The target, a histidine kinase from Geobacteraceae (possibly just one domain of it), had this sequence: MINGSSQAVAKVLVMDDDEMVRFVAGETLKRYGFEVEFANDGSQAVEIYREHHLAGAPFAAVILDLNIPGGMGGEEAMKRLLEIDPAAKGYVSSGRTDDPVMMDYQSFGFSGTIEKPYFYLNKERMEAFSKALHGTV

The starting binder, a 118-residue nanobody, had this sequence: EVQLQASGGGLVQPGGSLRLSCAASGITYIPILTSWYRQAPGKQREVVATILIDGVTLYQDSVEGRFTISRDMAKNTVYLQMNSLKPEDTAVYFCNAVYDSDLEDQYWGQGTQVTVSS

Folding the sequences together gives this model.
């Protein structure tokens, strides 16, 4: 089952404390062939990521909500993920695109941005996301 | 002023059907998405089904094939048709509509009780 494309199911970790966002993201990602796991804040996301990384089964990507009231948000979570796995692919997620982290995501270590919920509704963006993560490894 | 009115709950035997309605007033355009949530006693609220502005429907795995979300644009109403009901579907059902991308312009209907009991 080995060729220019992986046959293993790619897994995405979604960190968001909003149940509707997790539902839309999760069900949309499943339609594009991903397995999905969830975290409610950055601390949980980092621990889940660490466990999978140590087990030799890293996530293909992590989607990190920028702001989590009362918990670790996406910026700090990404920093910690990169300390665990310098190859971690993180996407910062927000309902607003005008936040400095969203506007300059690369300087914070992110591979891209996700404007929720529109990203998940956009077939072309989802296809590009899926292709990049399932891509020719 | 946007208001959502959820209705259609009731008591039904296992295998039965109910149709929930979520009628919107005070607004003339359709939301980015409308979702049905449910909350069983002692459990966390969960999303059951969502219909997106482009008509795509998404379902929780446990209800896919049994529940159908739809909308009637003329009546500004979203429906949840619930077939083959099971005791585990017993919950208070709520509708929620989101009208902007930063999720601040959203509204909740009052809950409607669905009870599946023999």
């Amino acid at each position: 089952m080995i060729n220019g494309s992986s046959q293993a199911v790619a897994k995405v970790l979604v960190m968001d404390d909003d149940e509707m966002v997790r539902f839309v993201a999760g069900e949309t990602l499943k339609r594009y062939g991903f397995e999905v796991e969830f975290a409610n804040d950055g601390s949980q996301a980092v621990e889940i990521y660490r466990e999978h990384h140590l087990a030799g089964a890293p996530f293909a990507a992590v989607i990190l909500d920028l702001n989590i009231p009362g918990g670790m948000g996406g910026e700090e979570a990404m920093k910690r993920l990169l300390e665990i796995d310098p190859a971690a692919k993180g996407y910062v997620s927000s309902g607003r695109t005008d936040d400095p982290v969203m506007m300059d995501y690369q300087s914070f270590g992110f591979s891209g941005t996700i404007e929720k919920p529109y990203f998940y509704l956009n077939k072309e963006r989802m296809e590009a996301f899926s292709k990049a993560l399932h891509g020719t490894v | 002023e946007v208001q959502l009115q959820a209705s259609g709950g009731g008591l039904v035997q296992p295998g039965g059907s109910l149709r929930l309605s979520c009628a919107a007033s005070g607004i003339t355009y359709i939301p980015i998405l409308t979702s049905w949530y449910r909350q069983a006693p002692g459990k966390q609220r969960e999303v059951v089904a969502t219909i997106l502005i482009d008509g795509v429907t998404l379902y929780q795995d446990s209800v896919e094939g049994r529940f159908t979300i739809s909308r009637d644009m003329a009546k500004n109403t979203v429906y949840l048709q619930m077939n083959s009901l099971k005791p585990e579907d017993t919950a208070v059902y709520f509708c929620n509509a989101v009208y902007d991308s930063d999720l601040e312009d959203q509204y909740w209907g009052q809950g409607t009780q669905v009870t599946v009991s023999s």

Residues are numbered sequentially along each chain, not by an antibody scheme. All structures were computed, and each change in binding reflects a prediction about the modelled interface rather than a measurement.

The site was largely helical. One target stretch supplied Glu19, Met20, Phe23, Val24, Glu27 and Arg31, and another supplied Pro117, Tyr118 and Leu121, with loop residues Asp18, Gly95, Arg96 and Lys116 nearby.

In the nanobody's CDR1, Ile32 lay against target Tyr118, and Leu33 against Met20 and Pro117. In CDR2, Thr50 met target Phe23, Leu52 met Leu121, and Thr57 made a backbone hydrogen bond to Arg31. CDR3 reached target Gly95, Pro117 and Tyr118. Framework residues Tyr37, Arg45 and Val47 gathered around target Glu19, with Arg45 forming a salt bridge. This design was the first baseline, and any candidate that improved on the baseline replaced it.

The first candidate, L58R+D102S, was predicted to bind far worse. Leu58 in CDR2 had rested on target Phe23, Val24, Glu27 and Arg31, and Asp102 in CDR3 on Gly95. The variant could not be placed reliably on the target, so its contacts are unknown. Arginine might have paired with Glu27, but it also brought charge to a partly nonpolar patch beside Arg31, a plausible liability.

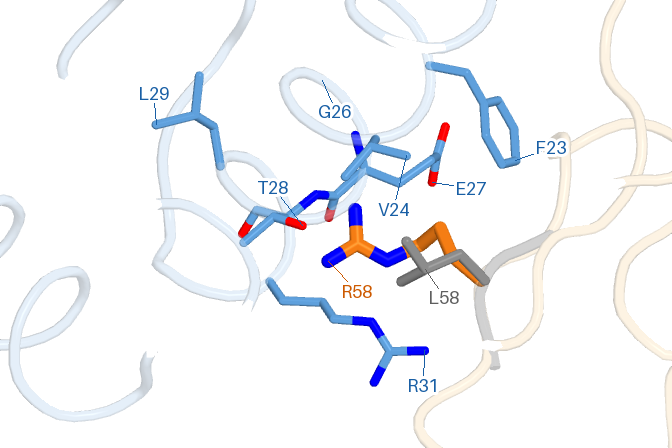
L58R, laid onto the earlier design's pose near target Phe23, Val24, Glu27 and Arg31, with the old side chain gray, the new one orange and target residues blue. These views use one predicted model apiece and draw its polar contacts as dashes; the description keeps to bonds found in a majority of the models.

With D54N+V98A+S101Y, predicted affinity decreased. Binder position 54 in CDR2 only grazed target Leu121 as either residue, and position 98 in CDR3 had no steady contact before or after. Tyr101 lay on target Tyr118 as the serine had, so the larger ring found no new partner. These contacts did not explain the decline.

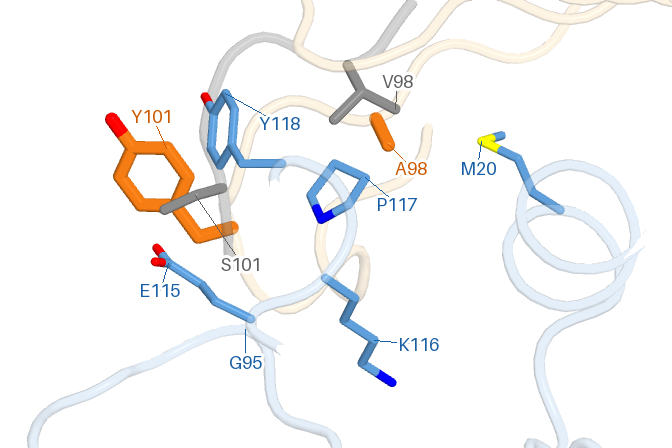
S101Y and V98A, with target Met20, Gly95, Pro117 and Tyr118.

S35I+T50E+Y59R underperformed badly in silico and yielded no dependable pose. Binder Thr50 had packed against target Phe23, while Ser35 brushed Met20 and Tyr59 brushed Phe23 and Glu27. Pressing a carboxylate against a phenyl ring costs hydration without supplying a counter-charge, which makes Glu50 a suspect, although the other substitutions could have contributed.

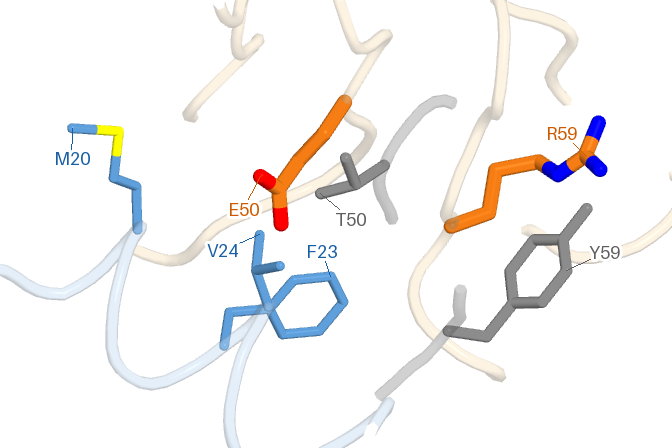
T50E and Y59R, with target Met20, Phe23 and Val24.

I53G+D54E+Q106K was predicted to boost binding. Gln106 in CDR3 had no stable partner, whereas Lys106 formed a salt bridge with target Asp18. In CDR2, position 53 stayed out of steady contact, and Glu54 skimmed target Tyr118 as well as Leu121. Elsewhere, binder Leu103 gained contact with Lys116, while Leu33 lost Pro117. The new charge pair was the most visible explanation, though it was not tested alone. All three substitutions entered the baseline.

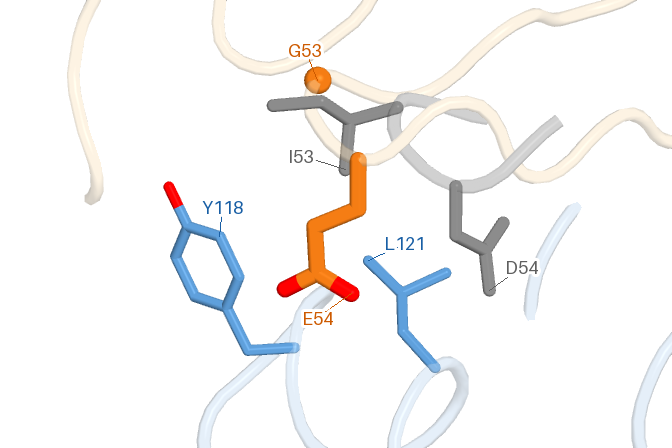
D54E and I53G, with target Tyr118 and Leu121.

For V56K+K106Y, predicted affinity fell sharply, and no convincing complex emerged. Tyrosine could not reproduce the salt bridge from binder Lys106 to target Asp18. Lysine at CDR2 position 56, meanwhile, put a charge where valine had lightly touched the hydrophobic target residue Leu121. Either mismatch could have been responsible.

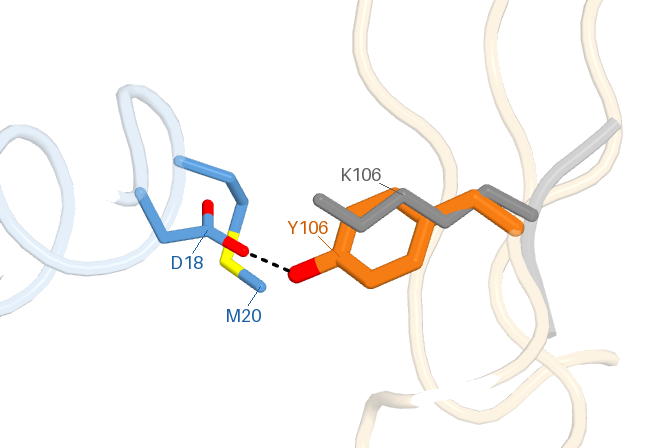
K106Y, with target Asp18 and Met20.

The candidate L33E+Y59G+D102Y was predicted to be severely damaging, and its pose was too uncertain to read. In the baseline, binder Leu33 covered target Met20, Tyr59 lightly touched Phe23 and Glu27, and Asp102 now made a salt bridge with Arg96. The substitutions thus put an acid at a nonpolar contact, removed an acid from a charge pair and stripped a ring from CDR2. Their separate costs could not be determined.

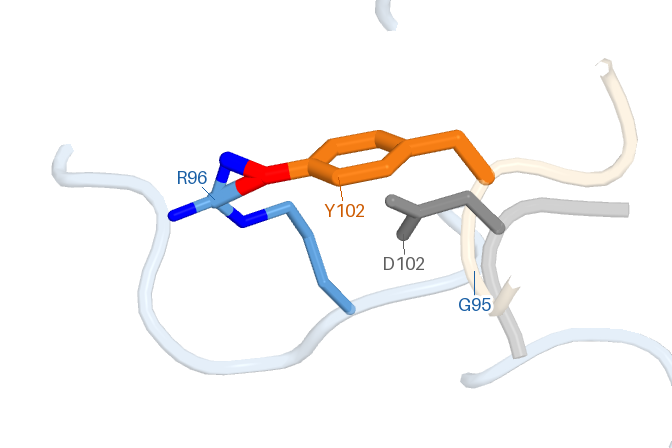
D102Y, with target Gly95 and Arg96.

L33I+V56F outperformed the baseline in silico. Binder Leu33 had been touching only target Met20, but Ile33 kept that contact and recovered Pro117. Phe56 settled against target Leu121, which valine had scarcely reached, and binder Leu52 added a contact with Val24. Both substitutions kept their positions hydrophobic while changing shape, which probably filled the interface more closely. The pair was carried forward.

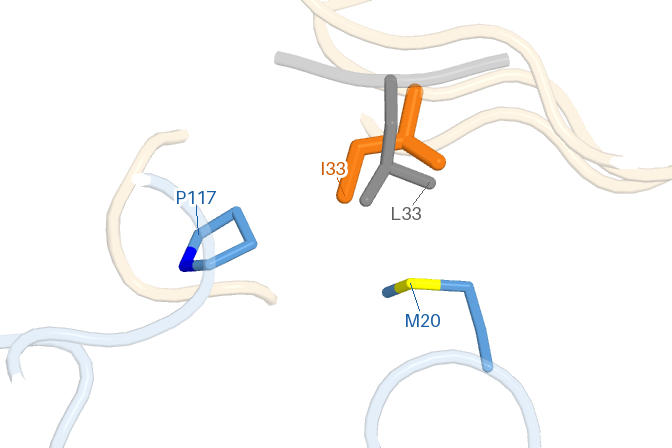
L33I, with target Met20 and Pro117.

I32V+L103N was predicted to bind worse. In CDR1, Val32 retained the isoleucine's contact with target Tyr118 and added Pro117. In CDR3, however, Leu103 had lain against target Lys116 and Pro117, whereas Asn103 merely brushed Asp18. Proline's ring and the aliphatic stem of lysine both suit a nonpolar neighbor, so the loss at position 103 was the likelier cause.

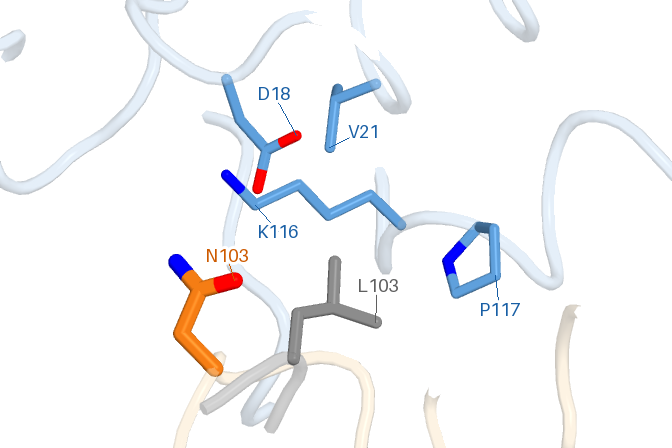
L103N, with target Asp18, Val21, Lys116 and Pro117.

The substitutions S35G+V98I were predicted to be tolerated, with essentially no change in binding. Gly35 in CDR1 grazed target Met20 as serine had, while Ile98 lost the valine's faint contact with it. Binder Tyr37, Val47 and Thr50 all picked up Met20, suggesting that the packing had rearranged without net benefit. The baseline was kept.

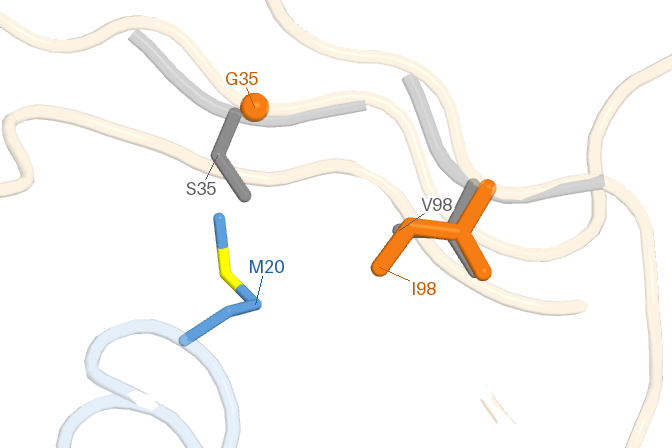
S35G and V98I, with target Met20.

L52V+G53Y+L58S was predicted to diminish binding greatly, and the variant found no credible pose. All three substitutions fell in CDR2. Leu52 had spanned target Val24 and Leu121, Leu58 had covered Phe23, Val24, Glu27 and Arg31, and Gly53 had been just within reach of Leu121. Shortening both leucines probably removed much of the loop's nonpolar packing, and a tyrosine in place of glycine may also have altered its shape.

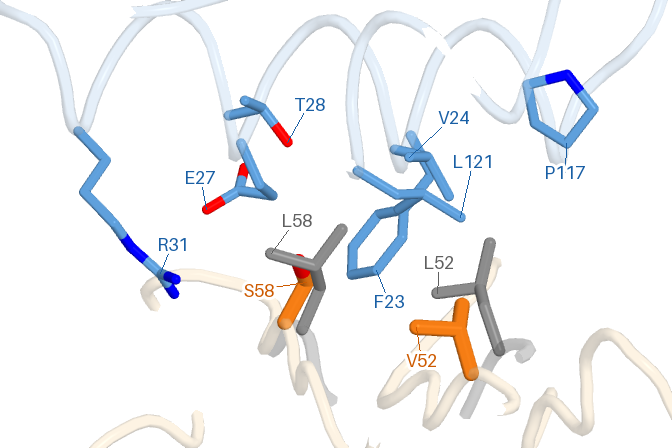
L58S and L52V, with target Phe23, Val24, Glu27, Arg31, Pro117 and Leu121.

G53R+L103N fell far below the baseline in silico. Binder Arg53 found no lasting partner where glycine had skimmed target Leu121. Asn103 again gave up Lys116 and Pro117, and binder Leu52 lost Val24. The drop exceeded that of I32V+L103N, so Arg53 may have added a penalty by disturbing CDR2, or Val32 may have softened the earlier loss.

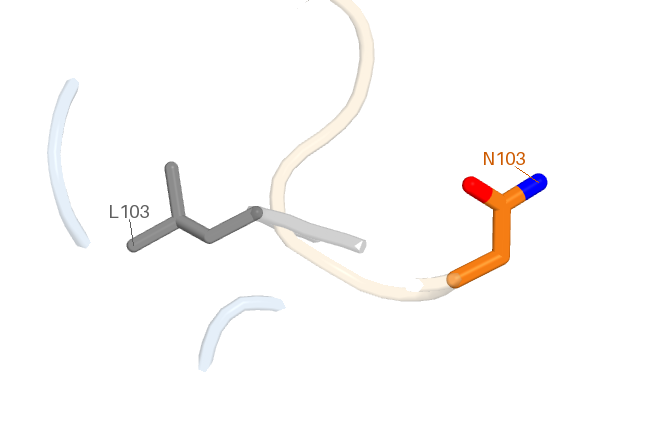
L103N, with the old binder laid onto the new pose and no target residue close enough to be drawn.

Predicted affinity decreased steeply with L103G+D105L+K106Q, all in CDR3. Gly103 had no side chain to lay against target Lys116 and Pro117, and Gln106 lost the salt bridge to Asp18. Position 105 made no steady contact as either residue. Binder Ser101 gained a contact with target Gly95, apparently too little to offset losing both nonpolar packing and a charge pair.

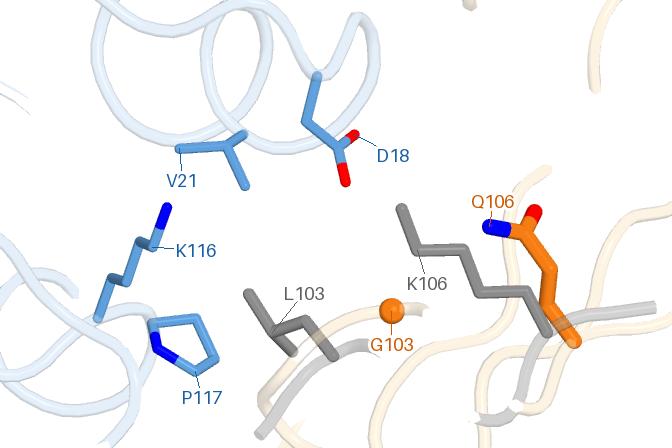
L103G and K106Q, with target Asp18, Val21, Lys116 and Pro117.

G55D+L103Y was predicted to be advantageous. Binder Tyr103 preserved the leucine's contacts with target Lys116 and Pro117 and extended to Val21. Position 55 in CDR2 had no steady target contact as glycine or aspartate. Binder Ser101 gained Gly95, while Leu58 lost Phe23. The broader coverage of the aromatic ring was the likely source of the gain, although an indirect effect of Asp55 could not be excluded. This candidate became the baseline.

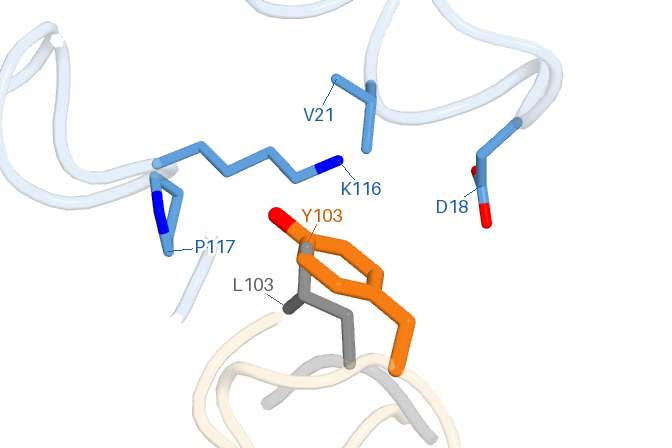
L103Y, with target Asp18, Val21, Lys116 and Pro117.

The candidate I33M+F56L was predicted to bind much worse. Binder Met33 held target Met20 but, unlike isoleucine, missed Pro117. Leu56 still lay on target Leu121, though with a smaller side chain than phenylalanine. Binder Tyr37 gained Met20, and framework Asp61 lost a salt bridge that it made with target Lys30 in the baseline. Both replacements were hydrophobic, which suggests that shape mattered as well as nonpolar character.

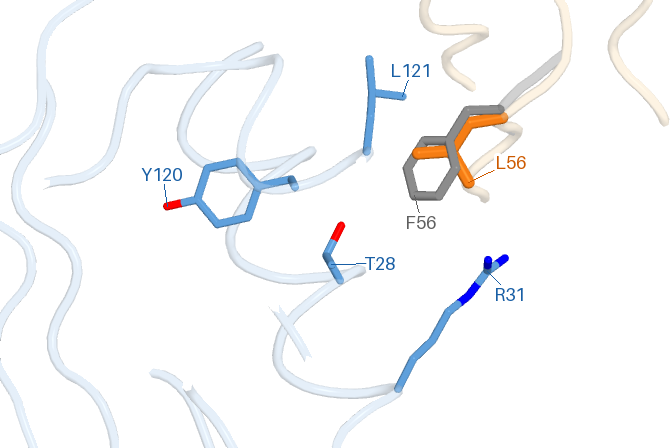
F56L, with target Thr28, Arg31, Tyr120 and Leu121.

F56I+Y103G underperformed by a wide margin in silico. Binder Ile56 maintained the contact with target Leu121, but Gly103 surrendered the tyrosine's packing on Val21, Lys116 and Pro117. That loss was the clearest explanation and echoed the other candidates with a small residue at 103. The ring removed from position 56 may also have counted.

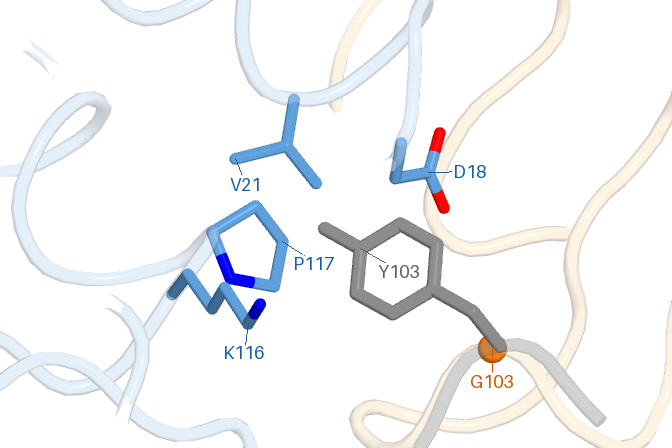
Y103G, with target Asp18, Val21, Lys116 and Pro117.

The best design overall carried L33I+I53G+D54E+G55D+V56F+L103Y+Q106K. It was predicted to bind far better than the starting nanobody, although confidence in its modelled interface was only moderate.

Its sequence was: EVQLQASGGGLVQPGGSLRLSCAASGITYIPIITSWYRQAPGKQREVVATILGEDFTLYQDSVEGRFTISRDMAKNTVYLQMNSLKPEDTAVYFCNAVYDSDYEDKYWGQGTQVTVSS

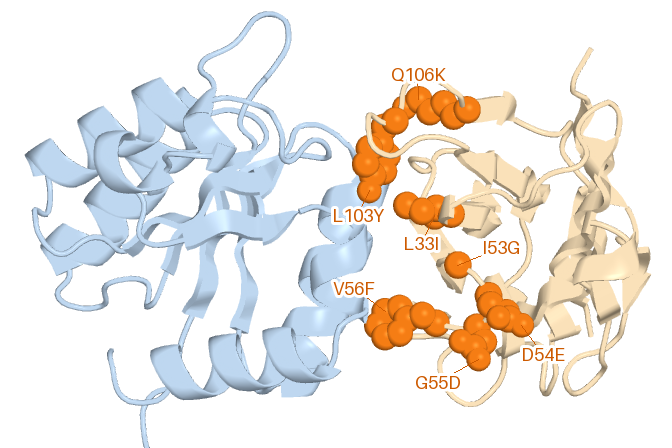
The whole final complex, with the target pale blue, the binder pale orange and the side chains that differ from the start as orange spheres.

Since every candidate combined substitutions, the preferences at single positions are inferences. The predictions favored well-fitted hydrophobic side chains at the center of the site: tyrosine at binder position 103 over target Val21, Lys116 and Pro117, isoleucine at 33 between Met20 and Pro117, and phenylalanine at 56 against Leu121. They also favored keeping binder Leu52 and Leu58 on the surface around target Val24, and Thr50 against Phe23.

Charge was favored where it had a partner, most clearly binder Lys106 with target Asp18. The best design also retained the salt bridges from binder Arg45 to Glu19 and Asp61 to Lys30, as well as Asp102 beside Arg96, though positions 45 and 61 were never varied. The predictions argued against small or small polar residues at 103, charges at 33, 50, 56 or 58, shorter side chains at 52 and 58, tyrosine or arginine in place of Gly53, and the loss of the positive charge at 106.